A phenylalanine on one strand of the target, a cupredoxin domain-containing protein from Gemmatimonas sp., offered its aromatic ring beside a loop containing two prolines. A 73-residue minibinder lay across this strand and loop. All structures and outcomes here were computed, not measured in an experiment.

Target sequence: MMRPRSANPILRSVVPVLVLAACASGDSGTSDNVVTNPAPTRPDTLDVFTPGNIFSPTSAEIRVGGTIRWRISESPDGRGHNVIFSGNAAGKPADIPIVKGVVVPRTFTRTGTFPYTCTIHPGMDGDVVVR

Starting binder: MSREEMEEFLRYLKQLYRYGLISEEEMYRQILSVADDFAKDPEVLRTFREVLTKYFGGEFKDLLEEYDRRFLQ

Computed backbone of the complex, before any changes:
Amino acid sequence: MMRPRSANPILRSVVPVLVLAACASGDSGTSDNVVTNPAPTRPDTLDVFTPGNIFSPTSAEIRVGGTIRWRISESPDGRGHNVIFSGNAAGKPADIPIVKGVVVPRTFTRTGTFPYTCTIHPGMDGDVVVR
Amino acid sequence: MSREEMEEFLRYLKQLYRYGLISEEEMYRQILSVADDFAKDPEVLRTFREVLTKYFGGEFKDLLEEYDRRFLQ
């Protein structure tokens, strides 16, 4: 059975988000206590979680000089995750070796797109966009 | 994935949605993908459903219905 069609029950939500970023953030910290995070566009610090075998968010955009904190969980198979950057772009940070149950920061000092993968789990990919 | 990690993840993911950094479709996709990664662990699936109710049950009932359909029978 083909199952790339994950979307039918939830598709009613396909609102283009570009302008909504401003509207959504206009909520002024209403649930408030957890406003430790986010600028609506290019934050100085952004967390990337590894629930299951995904990076969340999959594409993380930060400002030059910003920090990504990978919050690395134990994977479902118990092996953990690594973060292996590809390419040779200037400012590519060091890889993160396989770990679990830890938070690992990396600071990005150059603009660009820095793709990475977990080599433990096929298809577990992400990138950092630094602007 | 512990209950504490589930709560941290889901709170953060909902905030990304509220600030417009991910779409509702992407948020749903990530949640369902995580559940699929734990498809062989009914205790994790049940605990994750409880946490989903806590953070998503008021506004995102169609997600909870889809979750139940796929993973909890």

From the binder's first helix, Glu8, Phe9 and Tyr12 gathered around that ring, target Phe49, and Glu8 formed a salt bridge with target Arg71. From its second helix, Gln30, Val34, Asp37 and Phe38 met the target loop between Pro51 and Ser56. Each step mutated the running best binder, and only improvements were carried forward.

## Step 1: Glu66

Status of glutamate 66 to phenylalanine: predicted affinity stayed about level with the starting design. Neither side chain made a lasting target contact from this fourth-helix position. Although the pose shifted, the ring apparently found nothing useful to cover, and Glu66 stayed.

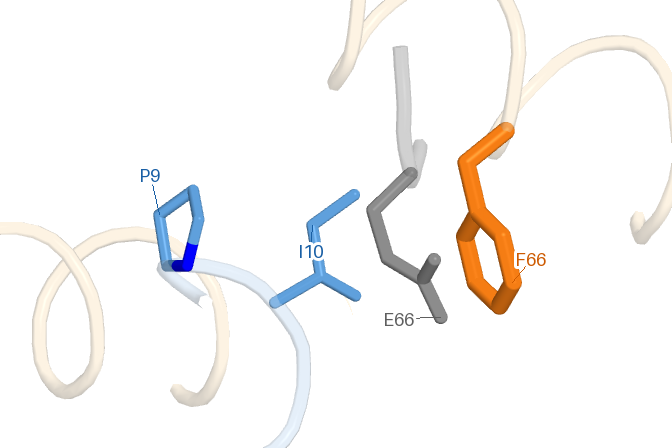
Glutamate 66 to phenylalanine, with the old side chain in gray, the new one in orange, and target Pro9 and Ile10 in blue. These views use one predicted model apiece and draw its polar contacts as dashes; only those that persist from model to model count as bonds in the text.

## Step 2: Ile22

Let's talk about isoleucine 22 to methionine, which helped predicted binding. In a binder loop, isoleucine had no consistent partner, whereas methionine rested against target Pro57 in an adjusted pose. Its longer, unbranched side chain probably reached the nonpolar proline ring more easily. Met22 entered the running best.

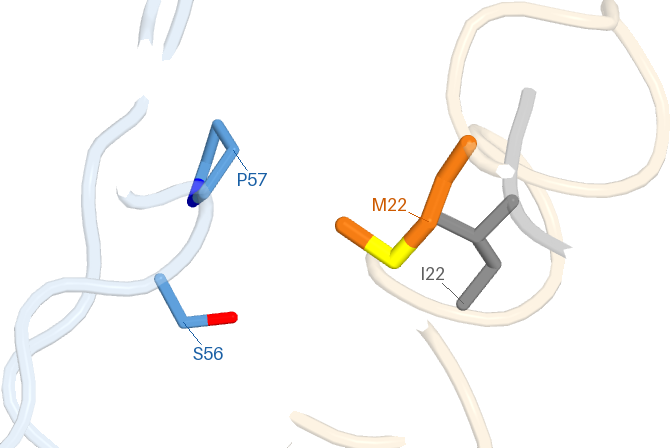
Isoleucine 22 to methionine, with target Ser56 and Pro57.

## Step 3: Arg18 and Val34

For arginine 18 to alanine with valine 34 to leucine, the direction of predicted binding was steeply downward. Arg18, in the first helix, had no regular target contact, while Val34 sat against target Pro51 and Ile54. The variant could not be placed reliably. Leucine may have crowded the target loop, but neither mutation was tested alone, and both were dropped.

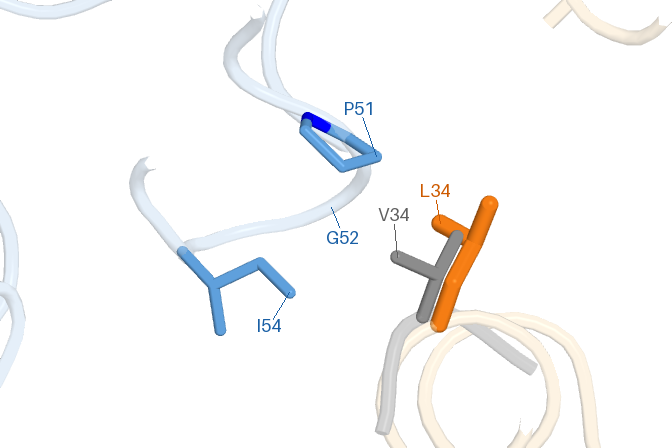
Valine 34 to leucine, with target Pro51, Gly52 and Ile54.

## Step 4: Glu5

Glutamate 5 to alanine left predicted affinity greatly diminished versus the running best. This first-helix glutamate had only grazed target Ser73, and alanine held no contact. The binder moved, and its Leu16 lost touch with target Pro57. So faint an original contact did not readily explain so large a loss. Glu5 stayed.

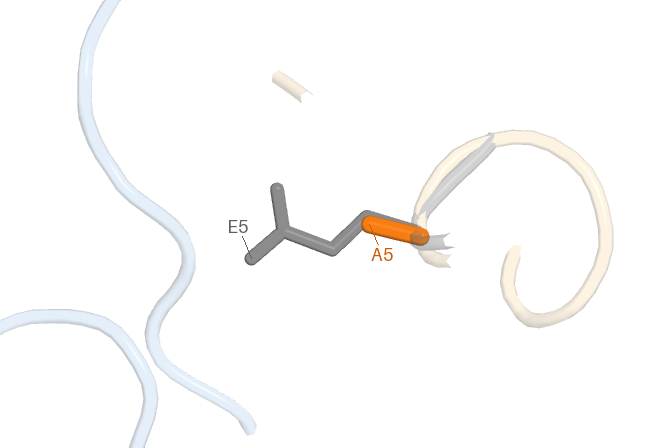
Glutamate 5 to alanine, with the old binder overlaid on the new pose and no target residue near enough to draw.

## Step 5: Tyr19 and Phe38

Consider tyrosine 19 to alanine with phenylalanine 38 to asparagine: together they hurt modelled binding. Position 19, in the first helix, had no stable contact either way. Phe38 had leaned on target Gly52 and Pro76, but asparagine kept only Pro76 in a shifted pose. Losing the broad aromatic face was a plausible cause, though not an isolated one. Neither mutation was kept.

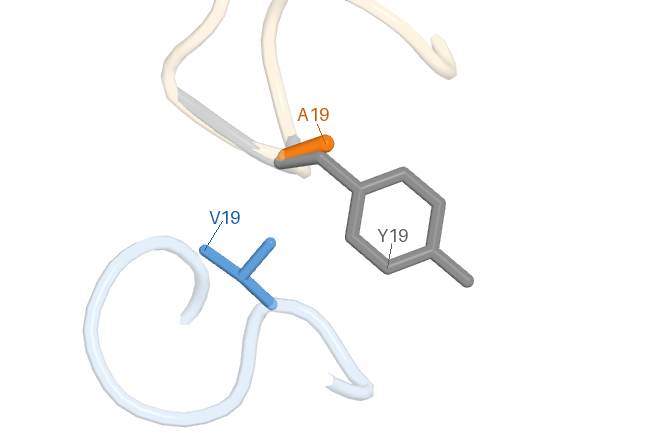
Tyrosine 19 to alanine, with target Val19 and the old binder overlaid on the new pose.

## Step 6: Glu59

Glutamate 59 to aspartate moved predicted binding in no clear direction. The mutation shortened a third-helix side chain while preserving its negative charge. The pose changed, but neither residue engaged the target consistently, and the running best stood.

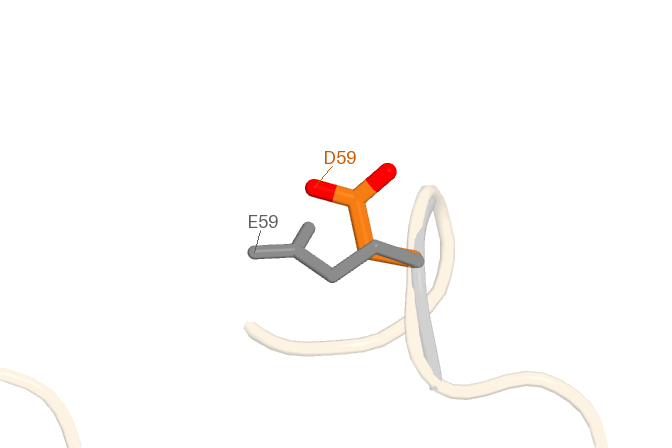
Glutamate 59 to aspartate, with the old binder superimposed on the new pose and no target residue within drawing range.

## Step 7: Ser33 and Val34

Status of serine 33 to leucine with valine 34 to serine: predicted affinity improved over the running best. In the second helix, Leu33 settled against target Ile54, which Ser33 had only brushed. Ser34 kept valine's contact with target Pro51 but gave up Ile54.

As the pose adjusted, binder Glu5 gained a hydrogen bond to target Ser73, binder Phe38 traded target Pro76 for Pro51, and binder Gln30 left target Ile54. Moving nonpolar bulk along the helix may have seated it better, although the credit could not be divided. Both mutations were carried forward.

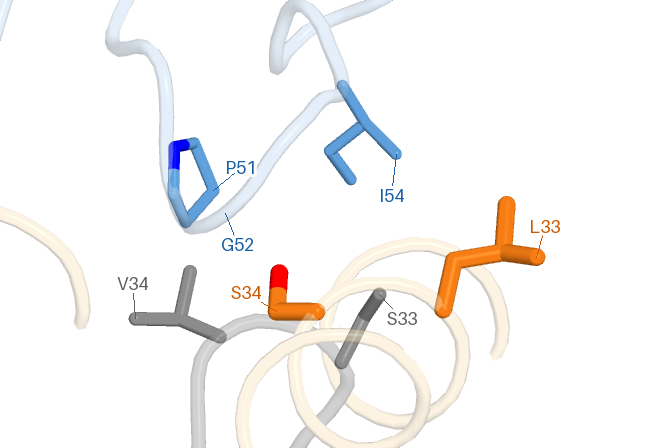
Serine 33 to leucine and valine 34 to serine, with target Pro51, Gly52 and Ile54.

## Step 8: Tyr12

Let's turn to tyrosine 12 to lysine, which badly hurt predicted binding. Tyrosine had lain along target Leu46, Asp47 and Phe49 and hydrogen-bonded to the Asp47 backbone. With lysine, no dependable pose emerged. A flexible, charged chain probably could not replace a flat ring covering the strand, and Tyr12 stayed.

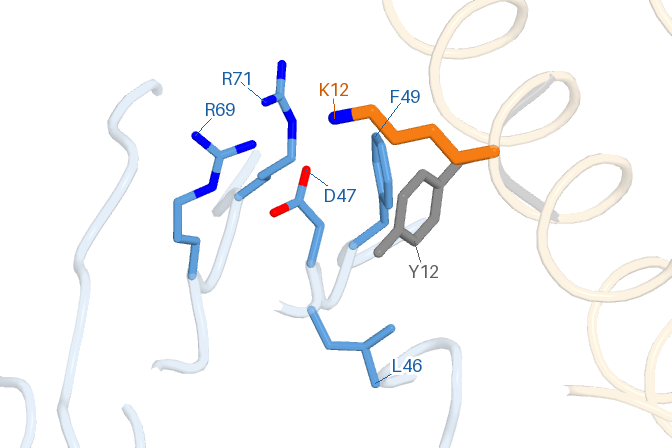
Tyrosine 12 to lysine, overlaid on the earlier pose, with target Leu46, Asp47, Phe49, Arg69 and Arg71.

## Step 9: Tyr12 and Leu21

For tyrosine 12 to tryptophan with leucine 21 to tryptophan, computed binding went sharply downward. Trp12 preserved tyrosine's strand contacts, including the backbone hydrogen bond. In the binder loop, Leu21 had rested on target Thr41; Trp21 instead hydrogen-bonded to that residue's backbone and touched target Pro43.

These contacts did not explain the loss. Either larger ring might have forced the accompanying shift in pose, and both were discarded.

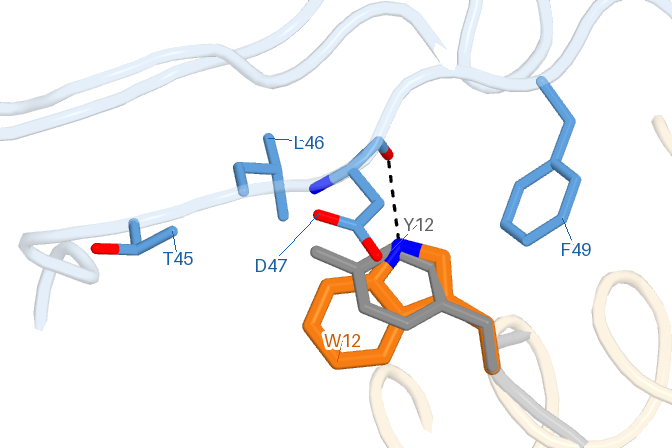
Tyrosine 12 to tryptophan, with target Thr45, Leu46, Asp47 and Phe49 and the old binder overlaid on the new pose.

## Step 10: Leu33

Leucine 33 to phenylalanine diminished predicted affinity versus the running best. Both side chains met target Ile54, so no lost partner accounted for the decline. The pose shifted, perhaps because a rigid ring fitted the branched isoleucine less comfortably. Leu33 remained.

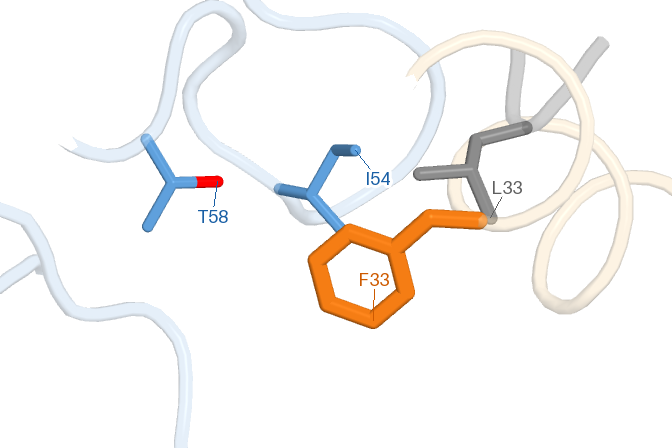
Leucine 33 to phenylalanine, with target Ile54 and Thr58.

## Step 11: Gly20

Take glycine 20 to valine: it hardly changed predicted binding. Neither residue held a target contact. Loop glycines sometimes adopt backbone shapes that other residues resist, but this binder loop seemed to tolerate a side chain, with some movement of the pose. Gly20 was retained.

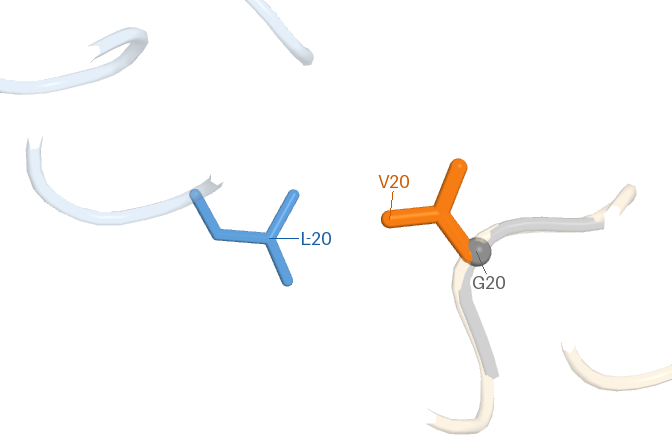
Glycine 20 to valine, with target Leu20 and the old binder superimposed on the new pose.

## Step 12: Phe9

For phenylalanine 9 to serine, the direction of expected binding was strongly downward. From the first helix, Phe9 had spanned target Phe49, Pro51 and Ser56, bridging strand and loop. The serine variant had no trustworthy placement, probably because a small polar group left this largely nonpolar patch uncovered. Phe9 stayed.

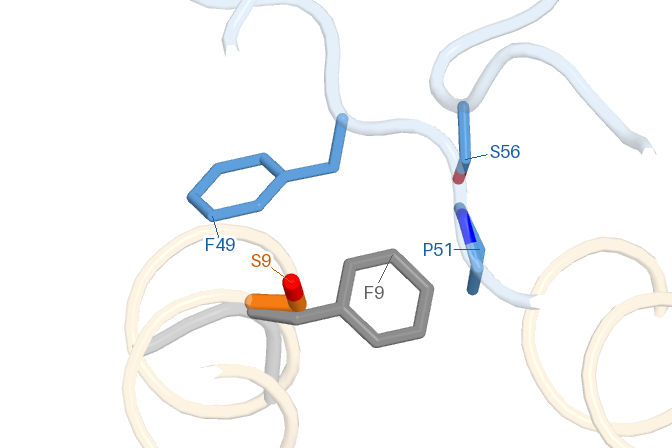
Phenylalanine 9 to serine, overlaid on the earlier pose, with target Phe49, Pro51 and Ser56.

## Step 13: Gly20 and Asp37

Status of glycine 20 to methionine with aspartate 37 to asparagine: predicted affinity was roughly retained. Position 20 again found no steady partner. Asp37 had touched target Gly52 and Asn53 and hydrogen-bonded to the Asn53 backbone, whereas asparagine lay against target Ile54. In the altered pose, binder Leu16 also reached target Leu46. Gains and losses may have cancelled, and neither mutation was adopted.

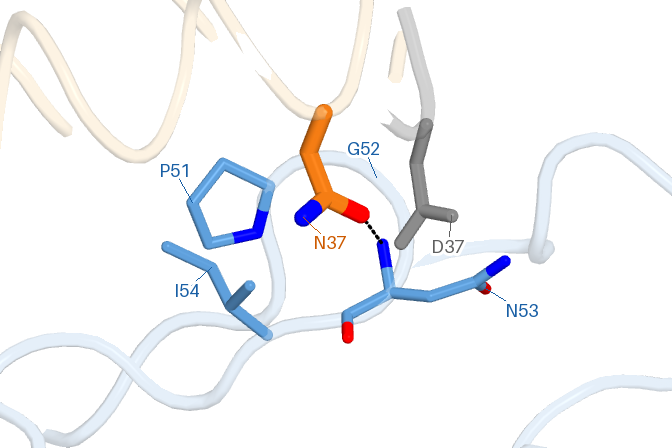
Aspartate 37 to asparagine, with target Pro51, Gly52, Asn53 and Ile54.

## Step 14: Gln30

Let's talk about glutamine 30 to leucine, which severely hurt modelled binding. Glutamine had sat against target Ser56 and hydrogen-bonded to both it and target Thr58. Leucine's side chain offered similar bulk without any way to make those bonds, a likely reason that no convincing pose appeared. Gln30 was kept.

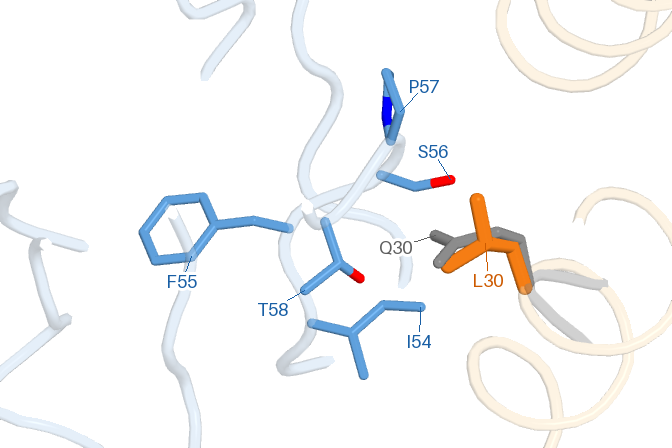
Glutamine 30 to leucine, overlaid on the earlier pose, with target Ile54 through Thr58.

## Step 15: Leu16

Leucine 16 to lysine sent predicted binding steeply downward. This first-helix leucine had nestled against target Pro57, and the variant's position became uncertain. Burying a charge against a proline ring would cost lysine its surrounding water with little in return, which may explain the result. Leu16 remained.

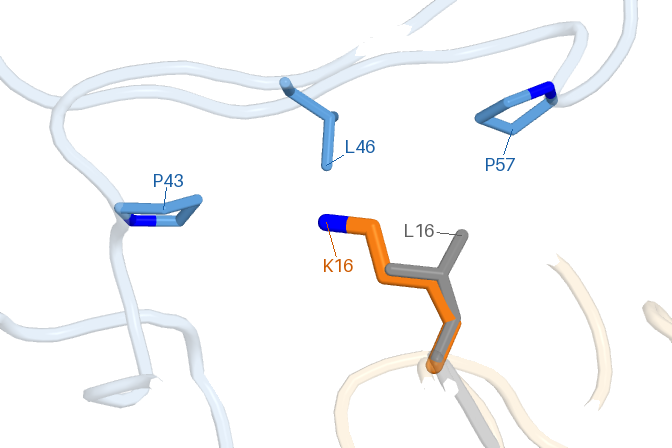
Leucine 16 to lysine, overlaid on the earlier pose, with target Pro43, Leu46 and Pro57.

## Step 16: Asp37

Aspartate 37 to tyrosine left predicted affinity close to that of the running best. In a shifted pose, tyrosine still touched target Gly52 and Asn53 and added Ile54, but lacked the hydrogen bond to the Asn53 backbone. Broader surface contact may have offset that loss. The mutation was not carried forward.

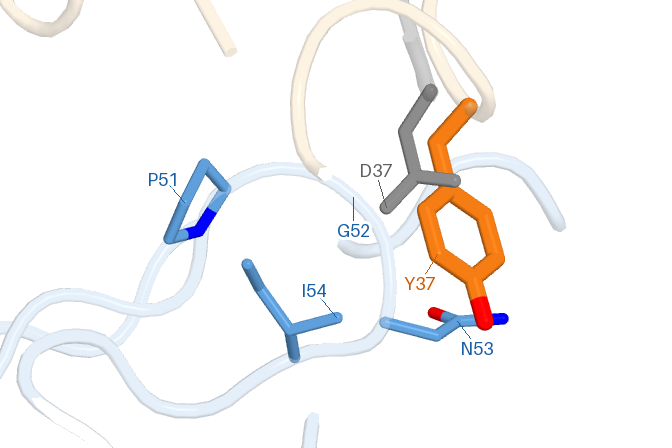
Aspartate 37 to tyrosine, with target Pro51, Gly52, Asn53 and Ile54.

## Step 17: Leu21

Consider leucine 21 to valine, which greatly hurt predicted binding. Leucine had reached from the binder loop to target Thr41; with valine, the complex could not be modelled with confidence. Shorter and branched nearer the backbone, valine may have fallen short or reshaped the loop despite being nonpolar too. Leu21 stayed.

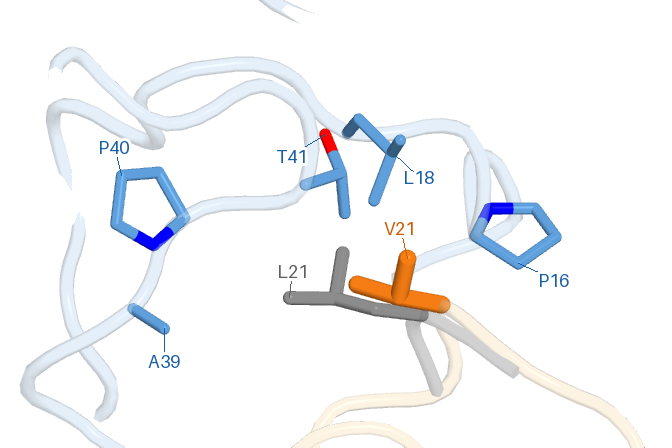
Leucine 21 to valine, overlaid on the earlier pose, with target Pro16, Leu18, Ala39, Pro40 and Thr41.

## Step 18: Ser34

For serine 34 to tryptophan, the direction of computed binding was sharply downward. Serine had fitted against target Pro51, while tryptophan yielded no reliable arrangement and was rejected. Since valine and serine had been accommodated and the variant containing leucine had not, limited room seemed the likeliest explanation.

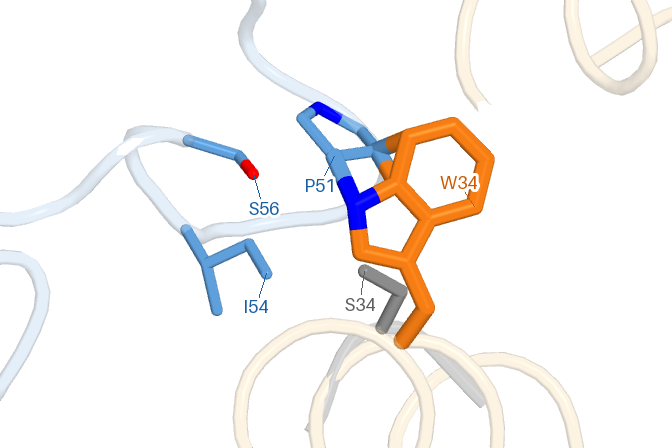
Serine 34 to tryptophan, with target Pro51, Ile54 and Ser56.

## Step 19: Asp37

Status of aspartate 37 to serine: predicted affinity improved over the running best. Serine preserved the hydrogen bond to the target Asn53 backbone while shedding aspartate's packing against Gly52 and Asn53. The pose shifted, and binder Gln30 gained a hydrogen bond to the target Thr58 backbone. A smaller polar side chain may have let the second helix settle more favorably. Ser37 was kept.

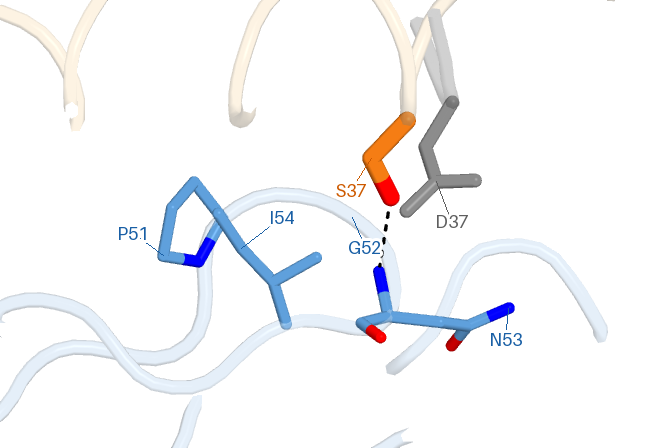
Aspartate 37 to serine, with target Pro51, Gly52, Asn53 and Ile54.

## The resulting design

The overall best combined isoleucine 22 to methionine, serine 33 to leucine, valine 34 to serine and aspartate 37 to serine. Its predicted binding was far better than the starting design's, and its interface was modelled with confidence.

Final binder: MSREEMEEFLRYLKQLYRYGLMSEEEMYRQILLSADSFAKDPEVLRTFREVLTKYFGGEFKDLLEEYDRRFLQ

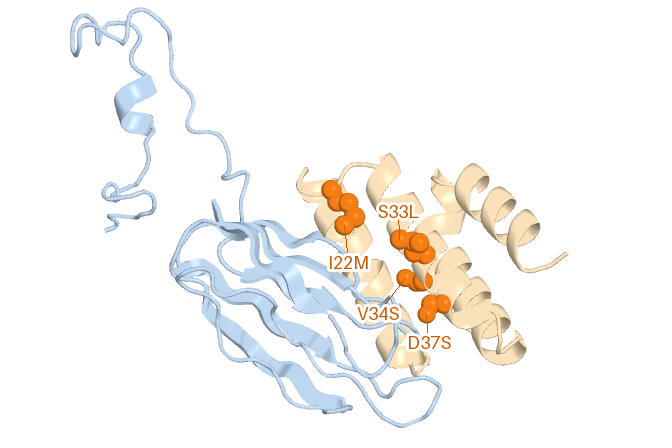
The final complex, with the target in pale blue, the binder in pale orange and side chains that differ from the start as orange spheres.

## What the predictions favored

Around target Phe49 and Pro51, the predictions favored the binder's aromatic Phe9 and Tyr12, the latter also bonded to the target Asp47 backbone. Nearby, they favored binder Glu5 facing target Ser73; binder Glu8 kept its salt bridge to target Arg71 but was never varied. Nonpolar side chains with enough reach suited the neighboring surface: binder Leu21 at target Thr41 and Pro43, and binder Met22 at target Pro57. Leucine was also preferred at binder positions 16 and 33, although neither held a steady contact in the final model.

Along the target loop, the predictions favored binder Gln30 for hydrogen bonds to target Ser56 and Thr58, a small residue at 34 against target Pro51, and serine at 37 by the target Asn53 backbone. Support for binder Phe38 was less direct, coming from a paired mutation.

The changes to avoid, by these predictions, were removing the rings at binder positions 9 and 12, trimming 5 or 21, putting lysine at 16, making 30 nonpolar, and placing large aromatics at 33 or 34, or tryptophans at 12 and 21 together. The mutations tried at 20, 59 and 66, which had no lasting target contact, offered no predicted gain.